Minibinder trials against a Steinernema hermaphroditum C-type lectin domain-containing protein

Target: MNNGATYLRFARVQGPVSSNILMGLMIWRYVLFSFLTLSALLAENASNSIVQNSDFWYVINPNHLSFEEAEQYCILLKGHLASIHSVSEQKLVKQLIKLHGFNKYYAARLGAVRLPNTTTFAWTDQSAWDFDDWQRTEPSVAEGEDTVTMFFGGWVAIDREENLISVCKVPASALRKAMKKLINND

Starting binder: MIELTREEKRELIRLSRSPGKPLTEYERELYKKLKRVLEETGDFSDIEEDYLEWLDEQIEKSEN

Predicted complex (target, then binder):
Amino acid sequence: MNNGATYLRFARVQGPVSSNILMGLMIWRYVLFSFLTLSALLAENASNSIVQNSDFWYVINPNHLSFEEAEQYCILLKGHLASIHSVSEQKLVKQLIKLHGFNKYYAARLGAVRLPNTTTFAWTDQSAWDFDDWQRTEPSVAEGEDTVTMFFGGWVAIDREENLISVCKVPASALRKAMKKLINND
Amino acid sequence: MIELTREEKRELIRLSRSPGKPLTEYERELYKKLKRVLEETGDFSDIEEDYLEWLDEQIEKSEN
């Protein structure tokens, strides 16, 4: 809340002091808020927490969160928990998870959920269910295990309340729009 | 063929939330089993070898 006030660095030489300070605070808050998303992505990249292809950025959320909490985090980044649609995408996400913790993290939540009273899974981003990579004996049929984690590159069904790190999949166009808004807004 | 049980997978997943913490004897045995599974069924590159080394370090520390 008060971080914006701590980071005000404007050199102001004109206008009424209170008016200039208020304008500076409003601009600084907008810049900070817009850059919080981008700064988080940049910091995550420096720690092997982000990778991209031409269409998407894949971002580790290092917080241990439930399925619903993790999805809300990804939505704040203008994406969703990751869907996977090919062997190459599976490899990309697997590599990101393995590198994030220097081989200390072997599980991360994906964006799949079992539809109620079915054996059918769906992606939270509403993309087609056209690929899977279940480990042997998966998905579990245990009551309540209706979400999915990567576990050493294969998929395991897990309780939606289990707290895990997760992978967000963010359209590259959404990040480009956010950057344009930051640069162009006053 | 060595396989992790459902419960062992769940325990390892929960353990991943606190990397590097001191291991109980049960957790050490889980890491030893995970190492065997990775050695027999893992086919990952250089990164997997680094992970096996890290597991060895965690197991060795807990035995002291």

All structures and binding changes here are computed predictions, not measurements.

Trial 1. The R10K+L12M+Y51F variant is predicted to bind worse than the starting design, which stays as the working design. In binder helix 1, K10 keeps the salt bridge to target E145 but loses target I158 and the hydrogen bond to the A157 backbone. M12 loses a backbone hydrogen bond to target Y106, and F51 in helix 3 trades target K104 for N103. The lost hydrogen bonds may explain the drop.

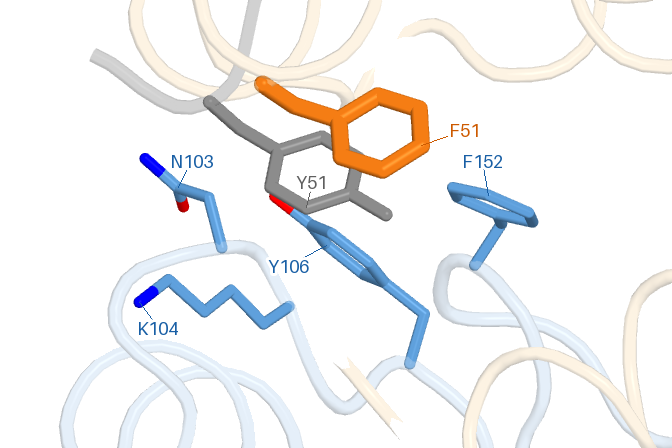
Y51F near target N103, K104, Y106 and F152, with the old side chain gray, the new one orange and target residues blue. Here and below, any dashes link polar atoms that lie close in one sampled model; a bond that most other predictions lack is treated as absent in the text.

Trial 2. Relative to the working design, R6E+R14P is predicted to strongly disfavor complex formation and is discarded. The model cannot place the variant reliably. These helix 1 arginines had paired with target E145 and E162, so glutamate plausibly brings repulsion, while proline removes a charge and may distort the helix.

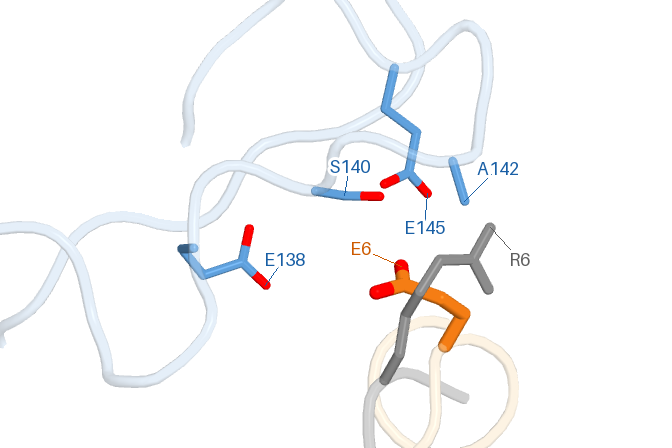
R6E near target E138, S140 and E145.

Trial 3. With L15Y+L38F+F44L, the binder is a weaker predicted hit, and the swaps are dropped. The binder shifts, and none of the new side chains stays against the target. L15 had only grazed target Y106, but helix 2's L38 and the loop's F44 both lay against target F152, so losing that nonpolar cover is a likely cost.

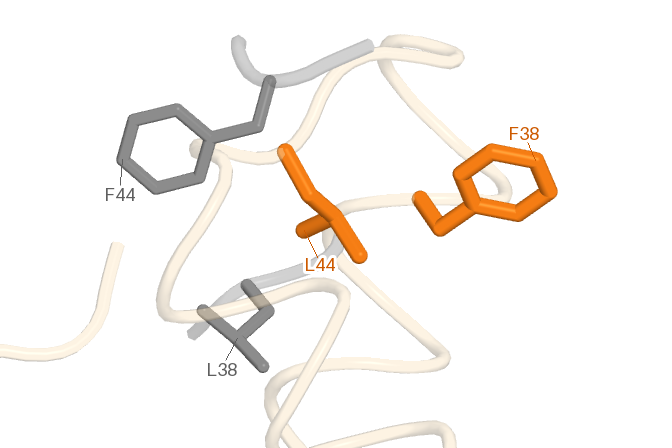
F44L and L38F, with the old binder overlaid on the new pose and no target residue close enough to draw.

Trial 4. Engineered into the working design, R6N+L34F tightens predicted binding and is carried forward. N6 gives up arginine's links to target S140 and E145 and hydrogen-bonds to target T137. In helix 2, F34 reaches target F151 as well as F152. A short polar group seems to suit the target loop, and a ring the aromatic patch, though their contributions cannot be separated.

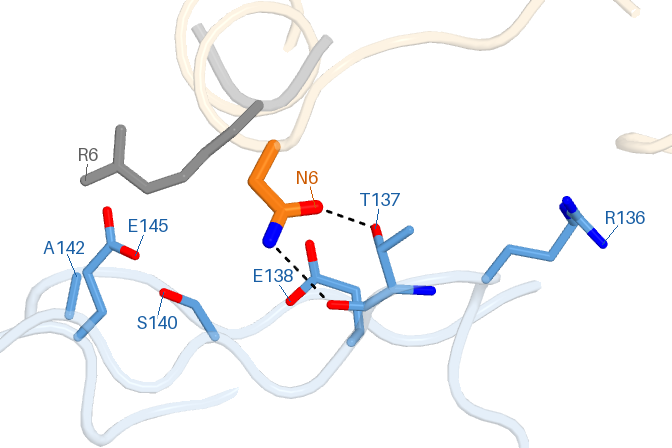
R6N near target T137, E138, S140 and E145.

Trial 5. Under R17I+D46E, the interface is expected to weaken, so the working design stands. I17 in helix 1 still touches target H64 and L164 but cannot keep arginine's salt bridge to target E162. In helix 3, E46 gains a salt bridge to target K94, apparently too little to compensate.

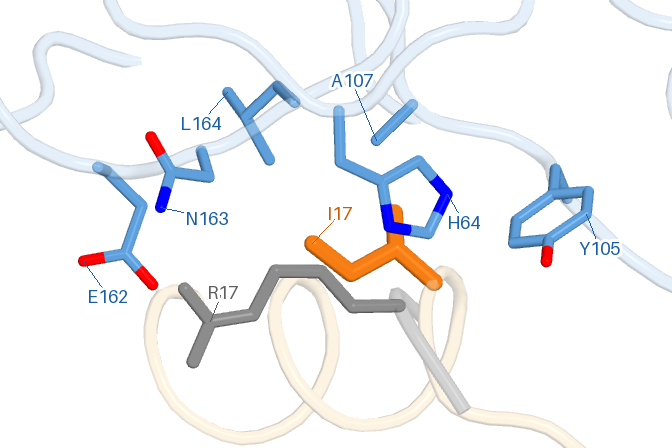
R17I near target H64, E162 and L164.

Trial 6. The K9Y+S45D variant may well bind more tightly, by prediction, and becomes the working design. In helix 1, Y9 gives up lysine's salt bridge to target E138 but keeps the hydrogen bond to the R136 backbone and lies across target Q135, E138, F151 and V156. Tyrosine plausibly suits this mixed polar and nonpolar surface. The loop's D45 has no lasting contact here.

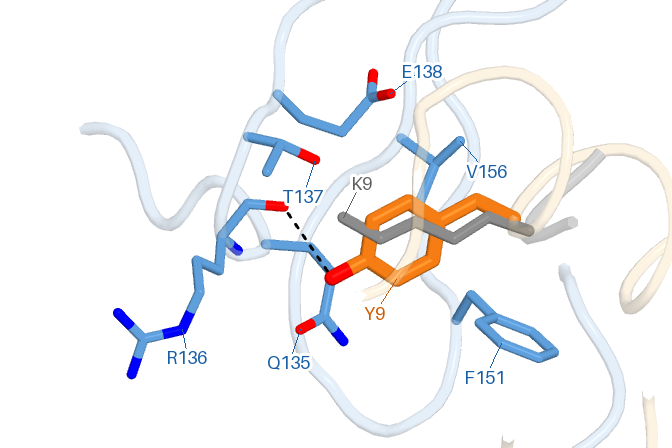
K9Y among target Q135, R136, E138, F151 and V156.

Trial 7. The I13T+D46E variant is predicted to bind far worse and is set aside. No dependable placement emerges. Helix 1's I13 had nestled among target A107, F151, V156 and I158, where a smaller, polar threonine probably fits poorly. D46 already paired with target K94, and D46E is now part of a second losing variant, so it remains suspect too.

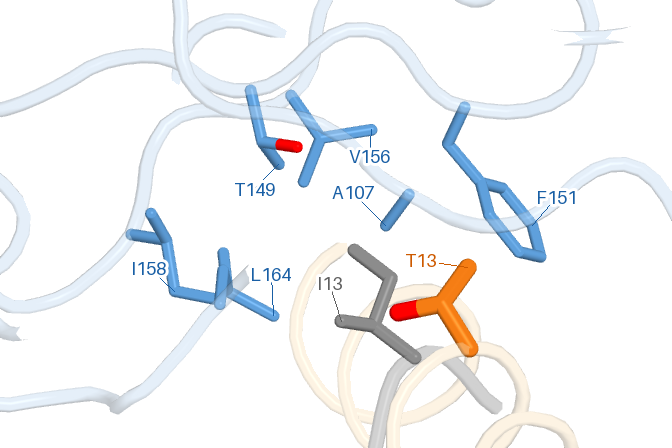
I13T near target A107, F151, V156 and I158, with the variant overlaid on the earlier pose.

Trial 8. Relative to the working design, E3N+Y9T+D50E is predicted to disfavor complex formation sharply and is not kept. T9 retains target F151 and V156 but loses Q135, R136 and E138. Binder L4 and N6 also lose hydrogen bonds to that target loop, suggesting that it needs the longer side chain at position 9. Near the binder's N-terminus, N3 hydrogen-bonds to target R136, while E50 in helix 3 only brushes target K98.

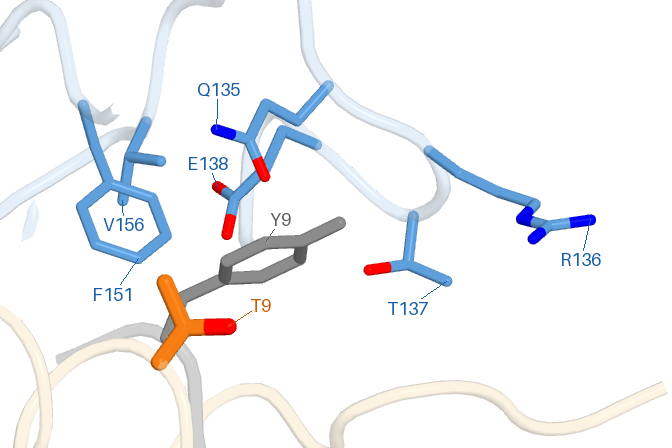
Y9T near target Q135, R136, E138, F151 and V156.

Trial 9. With Y9W+L12I, the binder is a much weaker predicted hit, and the working design is unchanged. W9 touches target Q135 and F151 but loses E138, V156 and the hydrogen bond to R136. I12 scarcely reaches target F151, and the binder's N-terminal contacts with target T137 fall away. An aromatic ring at position 9 seems insufficient in itself.

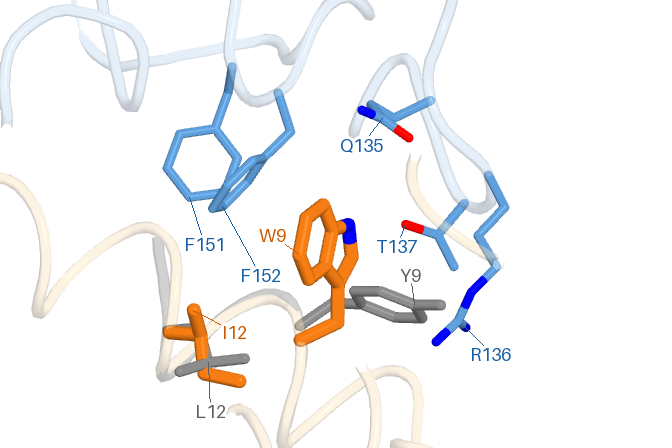
Y9W and L12I near target Q135, R136, T137 and F151, with the old binder overlaid on the new pose.

Trial 10. Introduced into the working design, Y9L+F44I greatly loosens predicted binding and is discarded. L9 keeps target E138, F151 and V156 but loses Q135 and cannot hydrogen-bond through its side chain to R136. I44 loses phenylalanine's contacts with target Q135 and F152. New helix 3 contacts with target K94, Q95 and K98 apparently cannot make up for the missing rings.

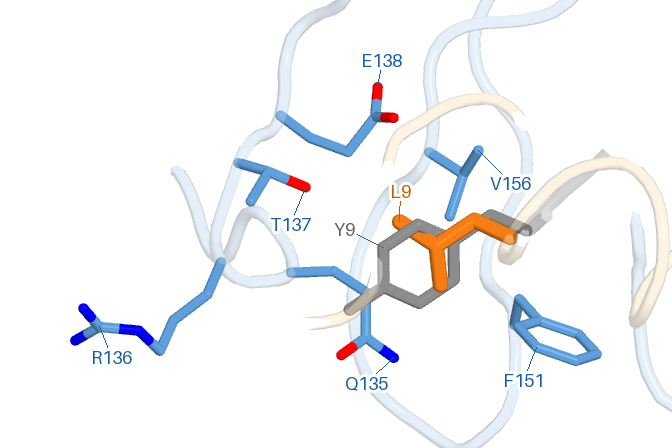
Y9L near target Q135, R136, E138, F151 and V156.

Trial 11. Under E3D+L12I+R17K, the modelled interface becomes far weaker, and the swaps are dropped. The binder moves: K17 pairs with target E145, abandoning arginine's site at H64, E162, N163 and L164, and I12 leaves target F151. D3 forms a salt bridge to target R136. Conserving charge evidently does not guarantee that helix 1 stays seated.

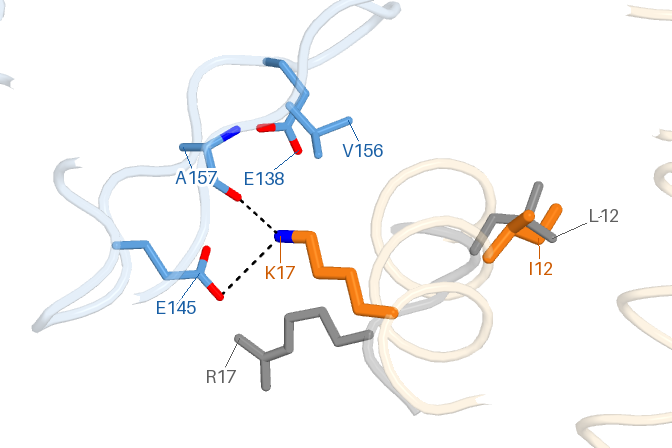
R17K and L12I near target E145, V156 and A157, with the old binder overlaid on the new pose.

Trial 12. The R10E+I13L+D50A variant may well bind far less tightly, by prediction, and is not kept. Its position on the target is uncertain. E10 puts an acid where arginine paired with target E145, and L13 changes the branching at a closely fitted nonpolar site, so either could be responsible. D50 had only skimmed target N103 and K104.

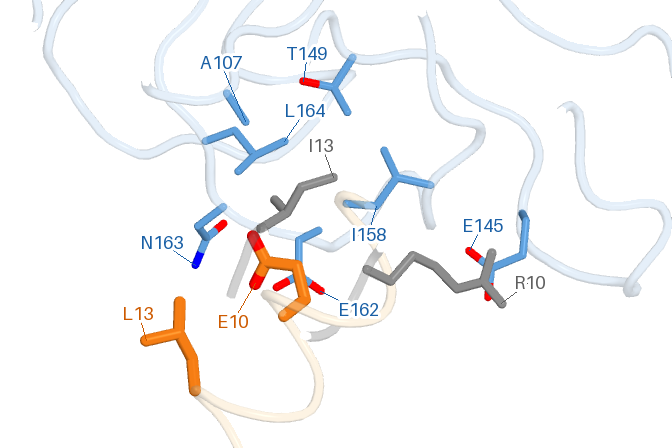
I13L and R10E near target A107, E145 and I158, with the variant overlaid on the earlier pose.

Trial 13. The R10K+F34L+T41R variant is predicted to bind better and becomes the working design. K10 keeps target E145 and I158, and the restored L34 keeps target F151 and F152. In helix 2, R41 reaches target D133 with a salt bridge where threonine had no lasting contact. That pairing is a plausible source of the gain, although binder L38 also picks up target F152 and binder D43 pairs with target K94.

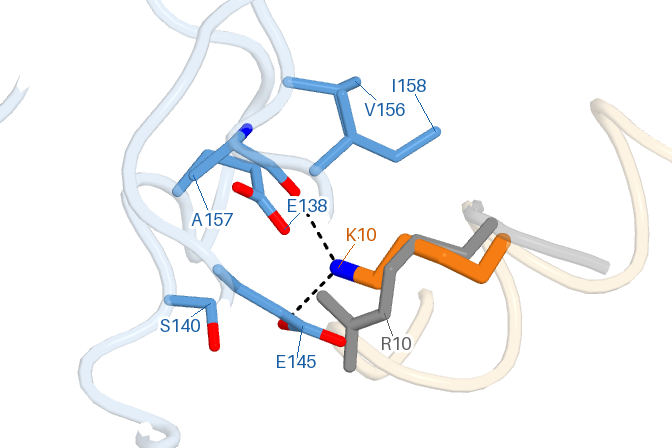
R10K near target E145 and I158.

Trial 14. Relative to the working design, M1E+L4Y+S16E is predicted to disfavor complex formation and is set aside. In the binder's opening loop, Y4 loses leucine's backbone hydrogen bond to target T137, and E1 makes no sustained contact. In helix 1, E16 merely grazes target H64. Binder E3 also leaves T137, so a looser N-terminus may contribute.

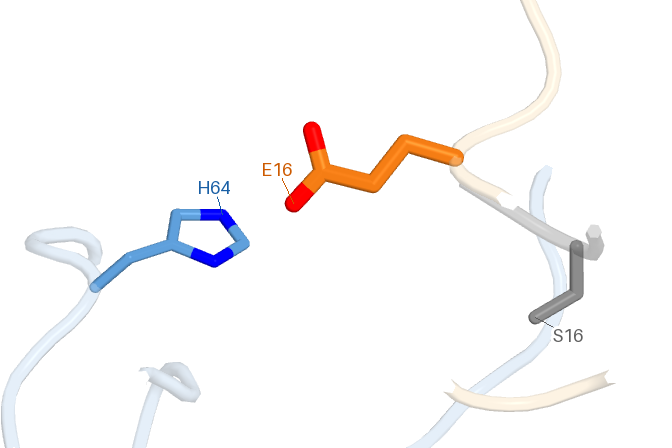
S16E near target H64, with the old binder overlaid on the new pose.

Trial 15. With Y9L+L34E, the binder is a far weaker predicted hit, and the working design stands. L9 again loses target Q135 and R136. E34 leaves target F151 and F152, as might be expected of a charge beside nonpolar rings. The salt bridge from binder R41 to target D133 also disappears.

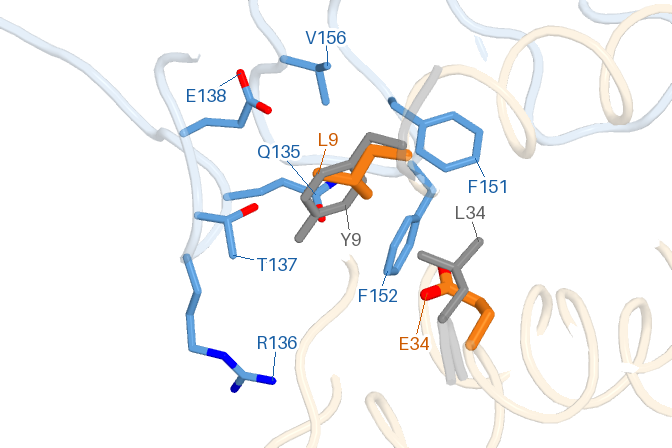
Y9L and L34E near target Q135, R136, F151 and F152.

Trial 16. Engineered into the working design, N6H+K10Y loosens predicted binding and is discarded. H6 adds a hydrogen bond to target E145, and Y10 hydrogen-bonds to target E162 and the D159 backbone. However, the salt bridge to E145 is gone, and binder Y9 loses target R136 and E138. Neutral hydrogen bonds may be a poor substitute for a positive charge on this acidic surface.

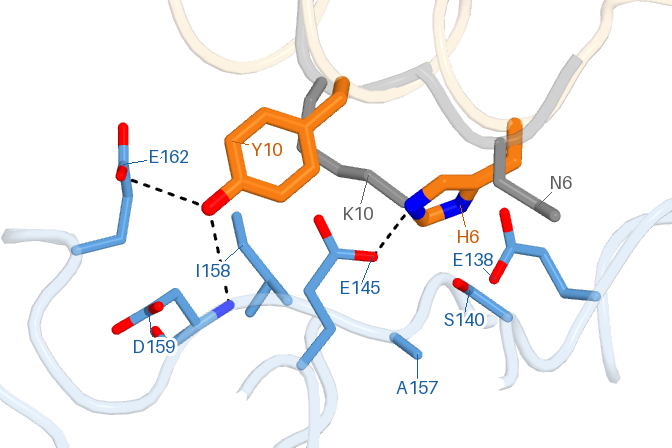
N6H and K10Y near target E138, E145, D159 and E162.

Trial 17. Under L12N+R41F, the interface is expected to stay about as strong, and the working design is retained. N12 still touches target F151. F41 exchanges the salt bridge to target D133 for contact with target R136, which also pairs with binder E3. These gains may offset the loss, so the D133 pairing appears replaceable.

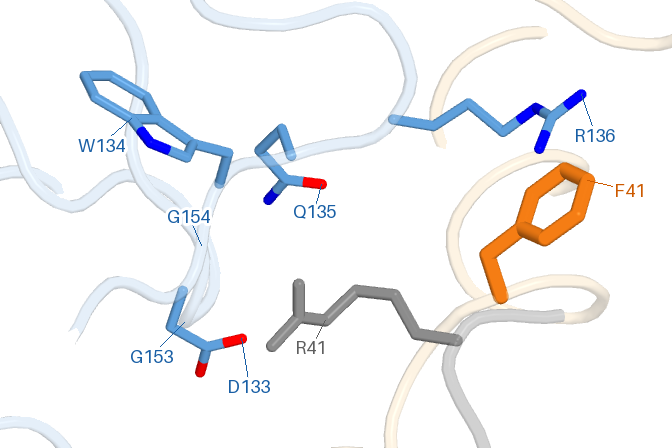
R41F near target D133 and R136.

The best design overall comes from trial 13 and is predicted to bind far better than the start, with a confidently modelled interface. It carries R6N+K9Y+R10K+T41R+S45D, with position 34 back at leucine.

Final binder: MIELTNEEYKELIRLSRSPGKPLTEYERELYKKLKRVLEERGDFDDIEEDYLEWLDEQIEKSEN

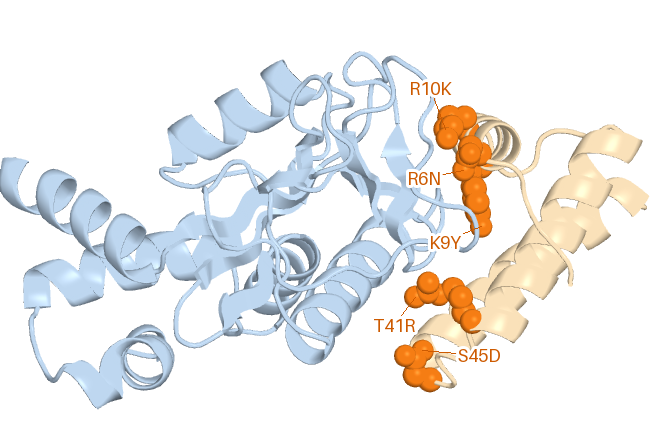
The final complex, with the target pale blue, the binder pale orange and side chains that differ from the start as orange spheres.

Every trial combines swaps, so preferences at single positions are inferences. The predictions favor a binder whose helix 1 joins the target's Q135–E138 loop to the nonpolar surface at F151 and V156. That means tyrosine at binder position 9, isoleucine at 13, and a small polar asparagine at 6, with the binder's N-terminal backbone hydrogen-bonded to the same loop. Lysine or arginine at binder position 10 and arginines at 14 and 17 complement target E145 and E162.

Target F151 and F152 favor nonpolar cover from leucine or phenylalanine at binder position 34, supported at F152 by L38, Y51, W54 and L55. Binder D43, D45 and D50 complement target K94 and K98, while position 41 accommodates arginine or phenylalanine.

The predictions argue against acids at binder positions 6, 10 and 34, proline at 14, isoleucine at 12, and replacing Y9, I13, R17 or F44.